Student: What stands out at this site on the DUF5405 domain-containing protein?

Tutor: A phenylalanine, whose ring sits in a helix amid a patch rich in leucines.

Student: Here is the target: MSIHIEINNQYVITSDRYQFILQEKKTATSGKNEGKEWLDVVGYYPTIPKLISGLVLHDLLTSDLTGFAALEARIERMGKQCLDAFK

And the starting binder, a 92-residue minibinder: MSLSEFLSIKRKKLERILKSGGDLDESISFLLRILDRLKSRMKESPSDGPAIIILIEFMRDHAEDAKRANDRKGFRRIARQIIILMEKLEAQ

This is the structural model for those sequences.
């Protein structure tokens, strides 16, 4: 019933009873837990297509990229990475 | 007016609406109009952003969801996302 899909070693897709859950892998950069990984929830979505759009938007907005051309290219690259993860 | 001027003017007004906490239905209607106008402006130069247009449609869909649910928290989240996107589009 539940799913578990990793995208680009960076994102994890799971599900609960009602929706899909997008999570982002985080790594502690300091302190006694340095190097430990955990998952932060990015969002909840009713369908996989909406989740993929949310993933791409999150990746874009948290990046340092600016300008139409760079943003367009980043979106296209993330889309291809998502397709590869669902093969 | 230029796309850059359009983006700057509408982003600043959206920022003011977020600060003011005005009527939710009016605020969401304004947000939907911004997204529709931005999409229209970008389609006038189709080589400039077909993938960005898809994301705008996605954000519009979420704004419609917030409207149907009377969800101020959802509106504020989407509006902040739109502001960031507009800032990135304004920057070269």

Tutor: That phenylalanine is target F68. Every structure and binding effect we discuss comes from computation, not experiment.

Student: Can the binder variant G49H/I84Q out-bind the starting design?

Tutor: Yes, it is predicted to. In the loop before helix 3, G49 only grazes target E72, whereas histidine lies against both E72 and F68. In helix 4, Q84 keeps isoleucine's contact with target L61. The added ring plausibly helps, though the changes come together. This becomes the running best.

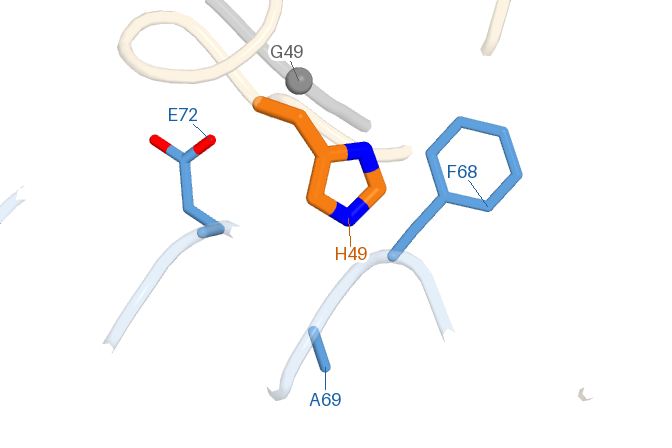
G49H beside target F68, A69 and E72, with the old side chain gray, the new one orange and target residues blue. In every panel, a dashed line is a polar contact in that particular model; the discussion ignores those that don't recur across predictions.

Student: Is F58M/L85E an upgrade over the running best?

Tutor: No, it's a large predicted downgrade. F58, in helix 3, rests on target S53, and L85, in helix 4, skims target L60, L61 and L71. The variant has no reliable pose, so its contacts are unknown. Losing a ring or putting charge beside leucines could each hurt.

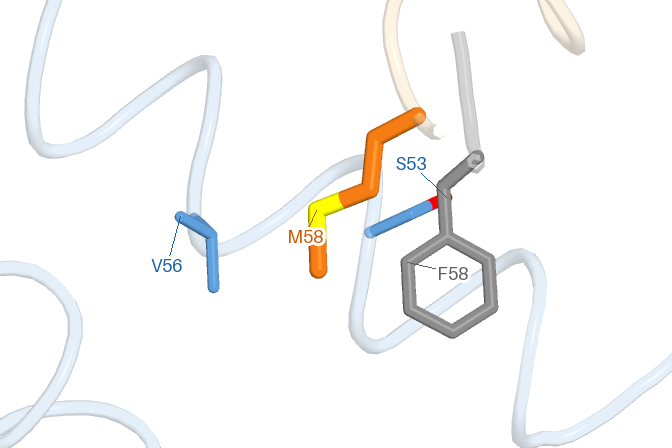
F58M with target S53 and V56.

Student: Where does I52L/Q84L go: stronger binder, weaker binder or no change?

Tutor: No predicted change. In helix 3, L52 keeps isoleucine's contacts with target F68, E72 and I75, including a backbone hydrogen bond to E72, and adds L71. L84 loosens against target L61. Either branched side chain seems to suit position 52. Neither change is kept.

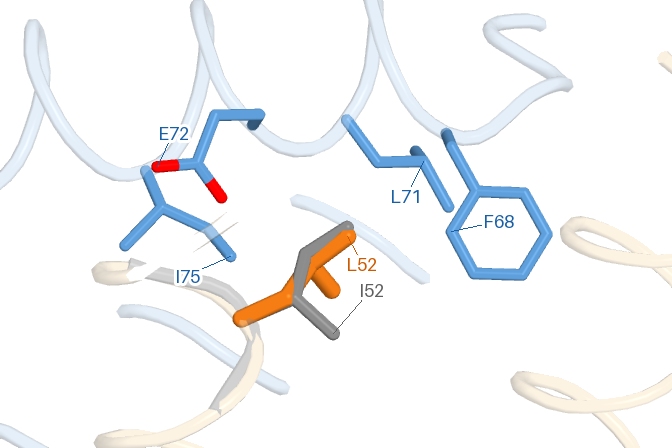
I52L with target F68, L71, E72 and I75.

Student: Imagine the running best with just L89M/A91V. How would its affinity compare?

Tutor: The modelled affinity is comparable. At the end of helix 4, M89 holds target F68 but lets go of L71, which binder K88 picks up. In the tail, valine meets target T66 as alanine does. We keep the running best.

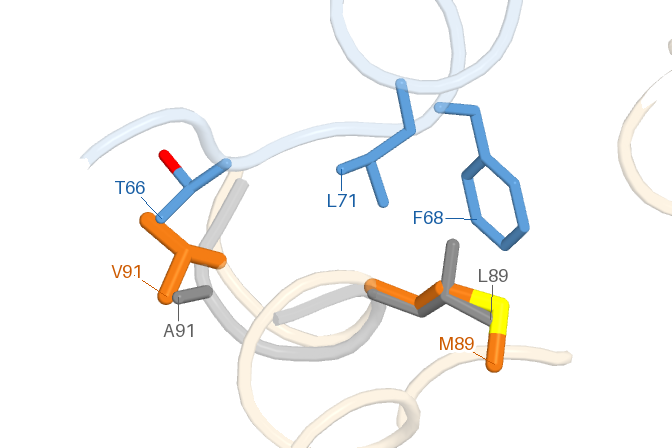
L89M/A91V with target T66, F68 and L71.

Student: Is binding lower or higher after A51G/I54S?

Tutor: Higher, by prediction. Both lie in helix 3. G51 keeps the backbone hydrogen bond to target E72 but gives up alanine's contact with I75, and neither residue at 54 steadily touches the target. Binder L55 gains target S53 and F58 gains K50 and G54, while binder D61 loses its salt bridge to K50. Perhaps smaller side chains let the helix settle differently. Both changes join the running best.

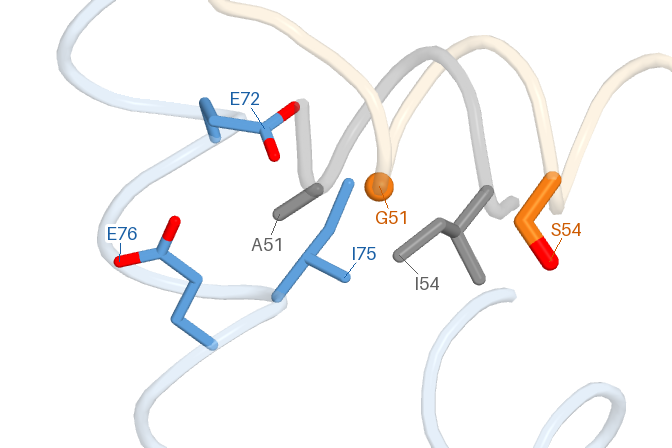
A51G/I54S with target E72, I75 and E76.

Student: I claim F58T/Q81L and the running best bind about equally. True or false?

Tutor: False; the variant is predicted to bind worse. F58 spans target Y45, K50, S53, G54 and L57, but threonine reaches only S53, with a hydrogen bond. In helix 4, L81 adds target L57 to glutamine's contact with L61. These gains probably cannot replace a broad ring.

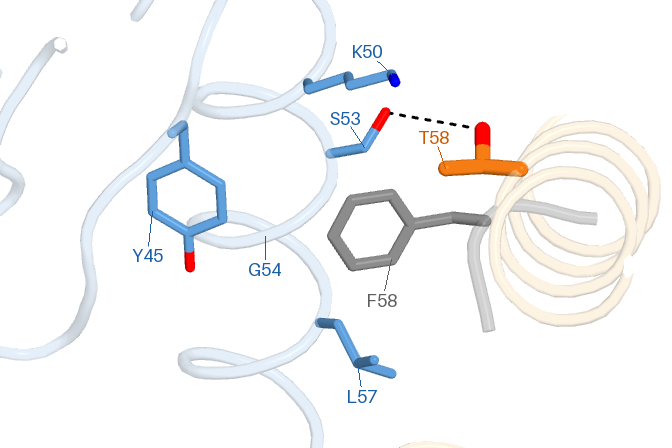
F58T with target Y45, K50, S53, G54 and L57.

Student: Can L7M/R77K out-bind the running best?

Tutor: No, the prediction is a tie. In helix 1, leucine and methionine alike just brush target F68. In helix 4, R77 has no lasting target contact and lysine only grazes V42. Both positions look peripheral.

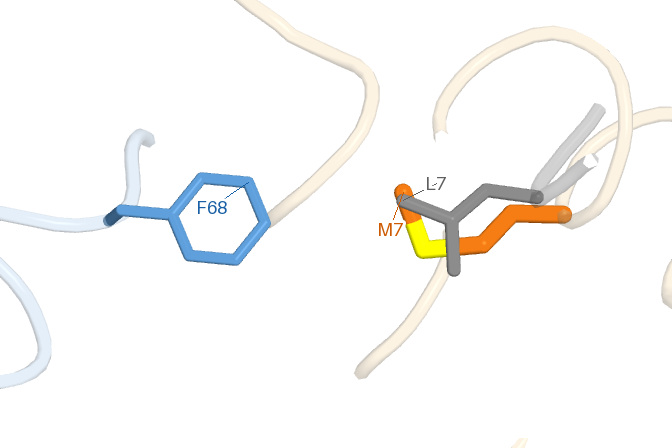
L7M near target F68.

Student: Is M59L/A91K an upgrade?

Tutor: No, it's a sideways move in the model. In helix 3, leucine replaces methionine against target L57, one greasy side chain for another. K91 stays on target T66 and adds a backbone hydrogen bond with G67, to no evident benefit.

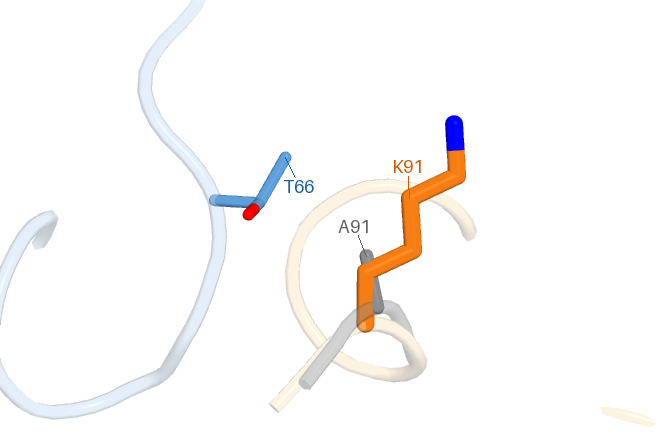
A91K beside target T66.

Student: Is F58E/K88F stronger, weaker or unchanged?

Tutor: A much weaker binder, computationally. Glutamate retains only target S53 from the ring's patch. K88 lies along target L61, T66 and L71 and hydrogen-bonds to the backbone of S63, L65 and G67. F88 touches L60 and L71 but makes none of those bonds. A lysine's amine suits exposed loop carbonyls as a ring cannot, though either change could drive the loss.

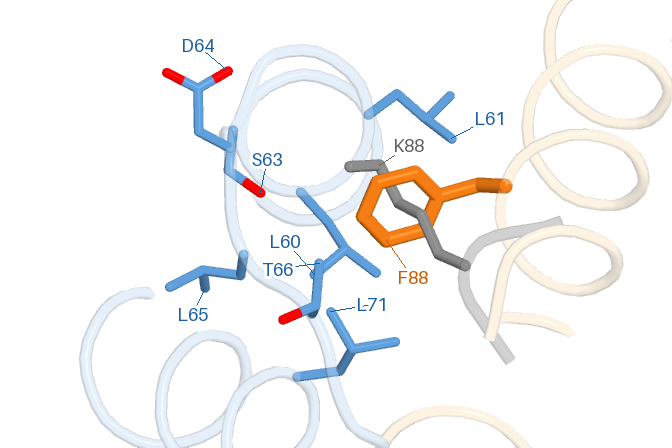
K88F with target L60, L61, S63, D64, L65, T66 and L71.

Student: Suppose the only difference is K88P/L89F. What happens to affinity?

Tutor: Expected affinity is far lower. Proline loses the lysine's hydrogen bonds, scarcely reaches target L65 and T66, and may distort helix 4. F89 adds target T66 and G67 to leucine's F68 and L71, yet that wider coverage doesn't rescue the variant.

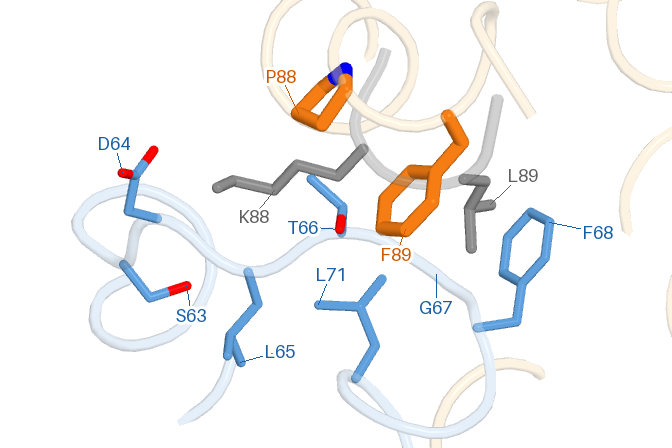
K88P/L89F with target S63 through F68, and L71.

Student: Does I34V/P50S lower or raise binding?

Tutor: Neither; it is predicted to stay essentially the same. Position 34, in helix 2, has no persistent target contact either way. At the start of helix 3, serine eases away from target E72, where proline rests, and binder H49 loses that contact too. Those contacts seem dispensable.

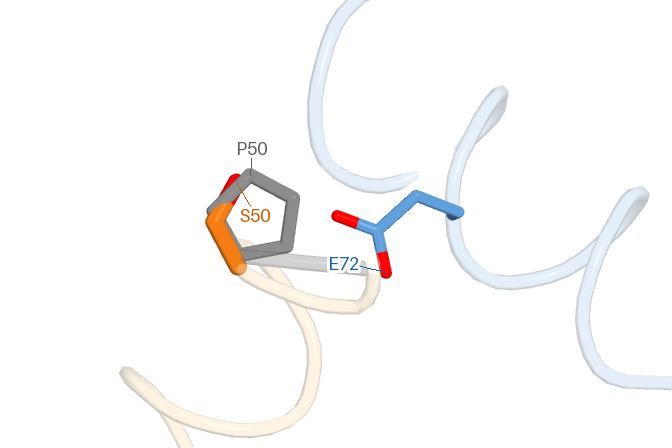
P50S beside target E72.

Student: True or false: G51L/L55H binds about as well as the running best?

Tutor: False; it binds worse in the model. L51 keeps the backbone bond to target E72 and presses on E72, I75 and E76. H55 retains target S53 and L57, trades I75 for V56, and hydrogen-bonds to the S53 backbone. Meanwhile, binder F58 loses L57. Bulk at 51 may displace the helix, or polar histidine may suit this greasy spot poorly.

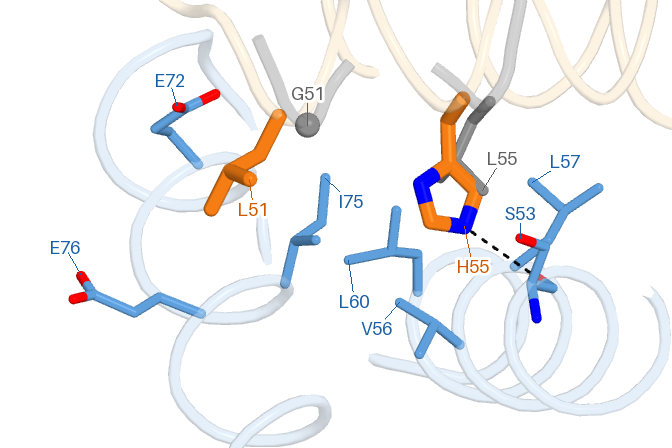
G51L/L55H with target S53, V56, L57, L60, E72, I75 and E76.

Student: Can L3M/D48H beat the running best?

Tutor: No, they are predicted to tie. In helix 1, methionine covers target F68 as leucine does. Loop position 48 makes no steady target contact with either side chain, which may be why removing its charge matters little.

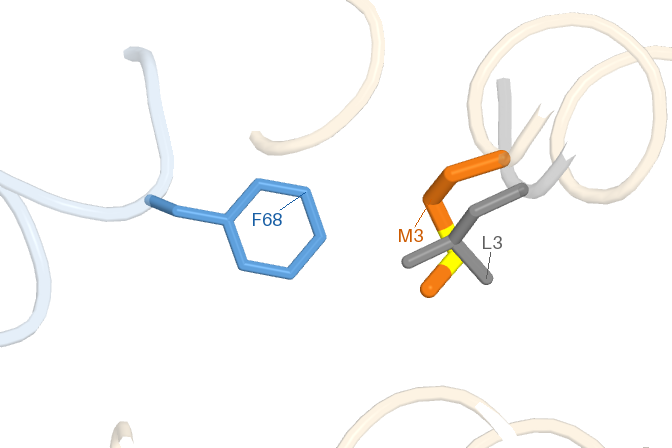
L3M beside target F68.

Student: Would L89S/A91V be an upgrade?

Tutor: No, it's a predicted sideways move. Serine still touches target F68 but drops L71, which binder I52 now reaches, and V91 remains on target T66. Position 89 apparently needn't be large or hydrophobic.

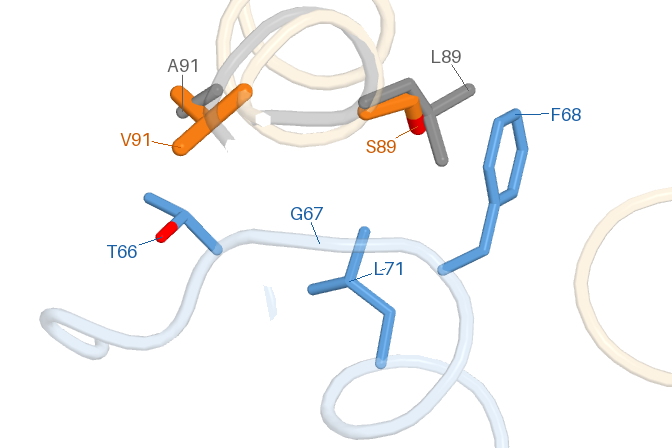
L89S/A91V with target T66, G67, F68 and L71.

Student: Which bin takes P50E/L85A: stronger, weaker or no change?

Tutor: Weaker, the model says. E50 loosens against target E72 and brings a like charge near it. Of the target leucines L85 skims, alanine grazes only L61, and binder K88 loses target L71. Charge repulsion or a hollow left by leucine could be responsible.

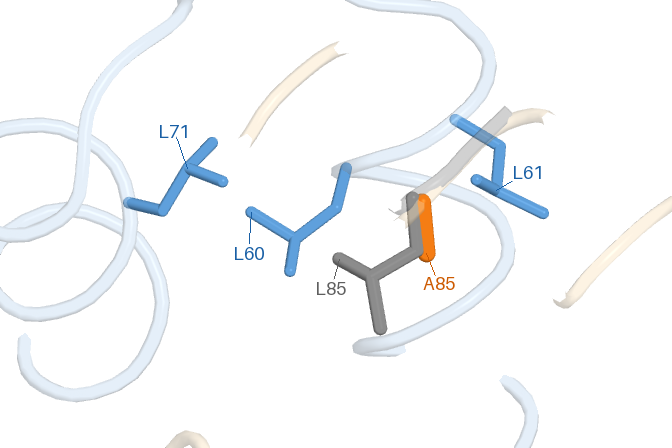
L85A with target L60, L61 and L71.

Student: Picture the running best with H49A/L85S. How does affinity compare?

Tutor: Predicted affinity is lower. A49 leaves target F68 and hardly reaches E72, undoing the histidine's coverage. S85 brushes target L57 and L61, a small polar group in hydrophobic surroundings. Every variant replacing L85 fares worse, hinting that it matters more than its light contacts suggest, though it never changes alone.

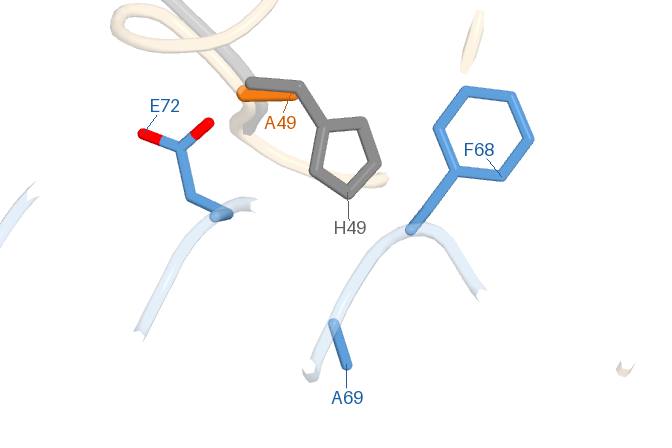
H49A with target F68, A69 and E72.

Student: Is binding lower or higher with F58L/L89K?

Tutor: Lower, as computed. L58 keeps only target S53, and K89 holds target F68 but loses L71. Since methionine and serine are tolerated at 89, the missing ring is the likelier cause: greasiness alone doesn't seem enough at 58.

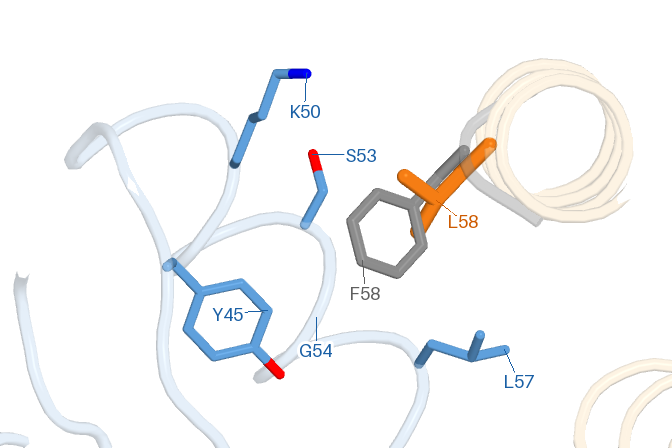
F58L with target Y45, K50, S53, G54 and L57.

Student: Which design comes out best overall?

Tutor: The one carrying G49H/A51G/I54S/I84Q, which has a confidently modelled interface and is predicted to bind better than the start: MSLSEFLSIKRKKLERILKSGGDLDESISFLLRILDRLKSRMKESPSDHPGIISLIEFMRDHAEDAKRANDRKGFRRIARQIIQLMEKLEAQ

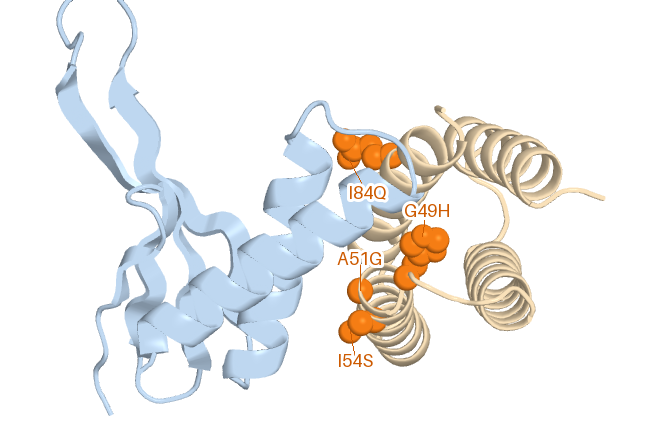
The final complex, with the target pale blue, the binder pale orange and side chains that differ from the start as orange spheres.

Student: So what does this target want from a binder?

Tutor: The predictions favor an aromatic ring at binder position 58, spread over target Y45, K50, S53, G54 and L57, and lysine at 88, bonding to the backbone of the target's S63 to G67 loop. They favor hydrophobic side chains at 3, 42 and 52 around target F68, with histidine at 49 alongside. Greasy residues at 55 and 59 cover target L57, leucine at 85 sits near the other target leucines, and the backbone at 51 and 52 bonds to target E72, with glycine at 51 in the best design.

Positions 89 and 91 look permissive. The predictions argue against removing the ring at 58, replacing K88, putting small or charged residues at 85, and combining bulk at 51 with polarity at 55. Because the changes all come in pairs, each single-residue preference remains an inference.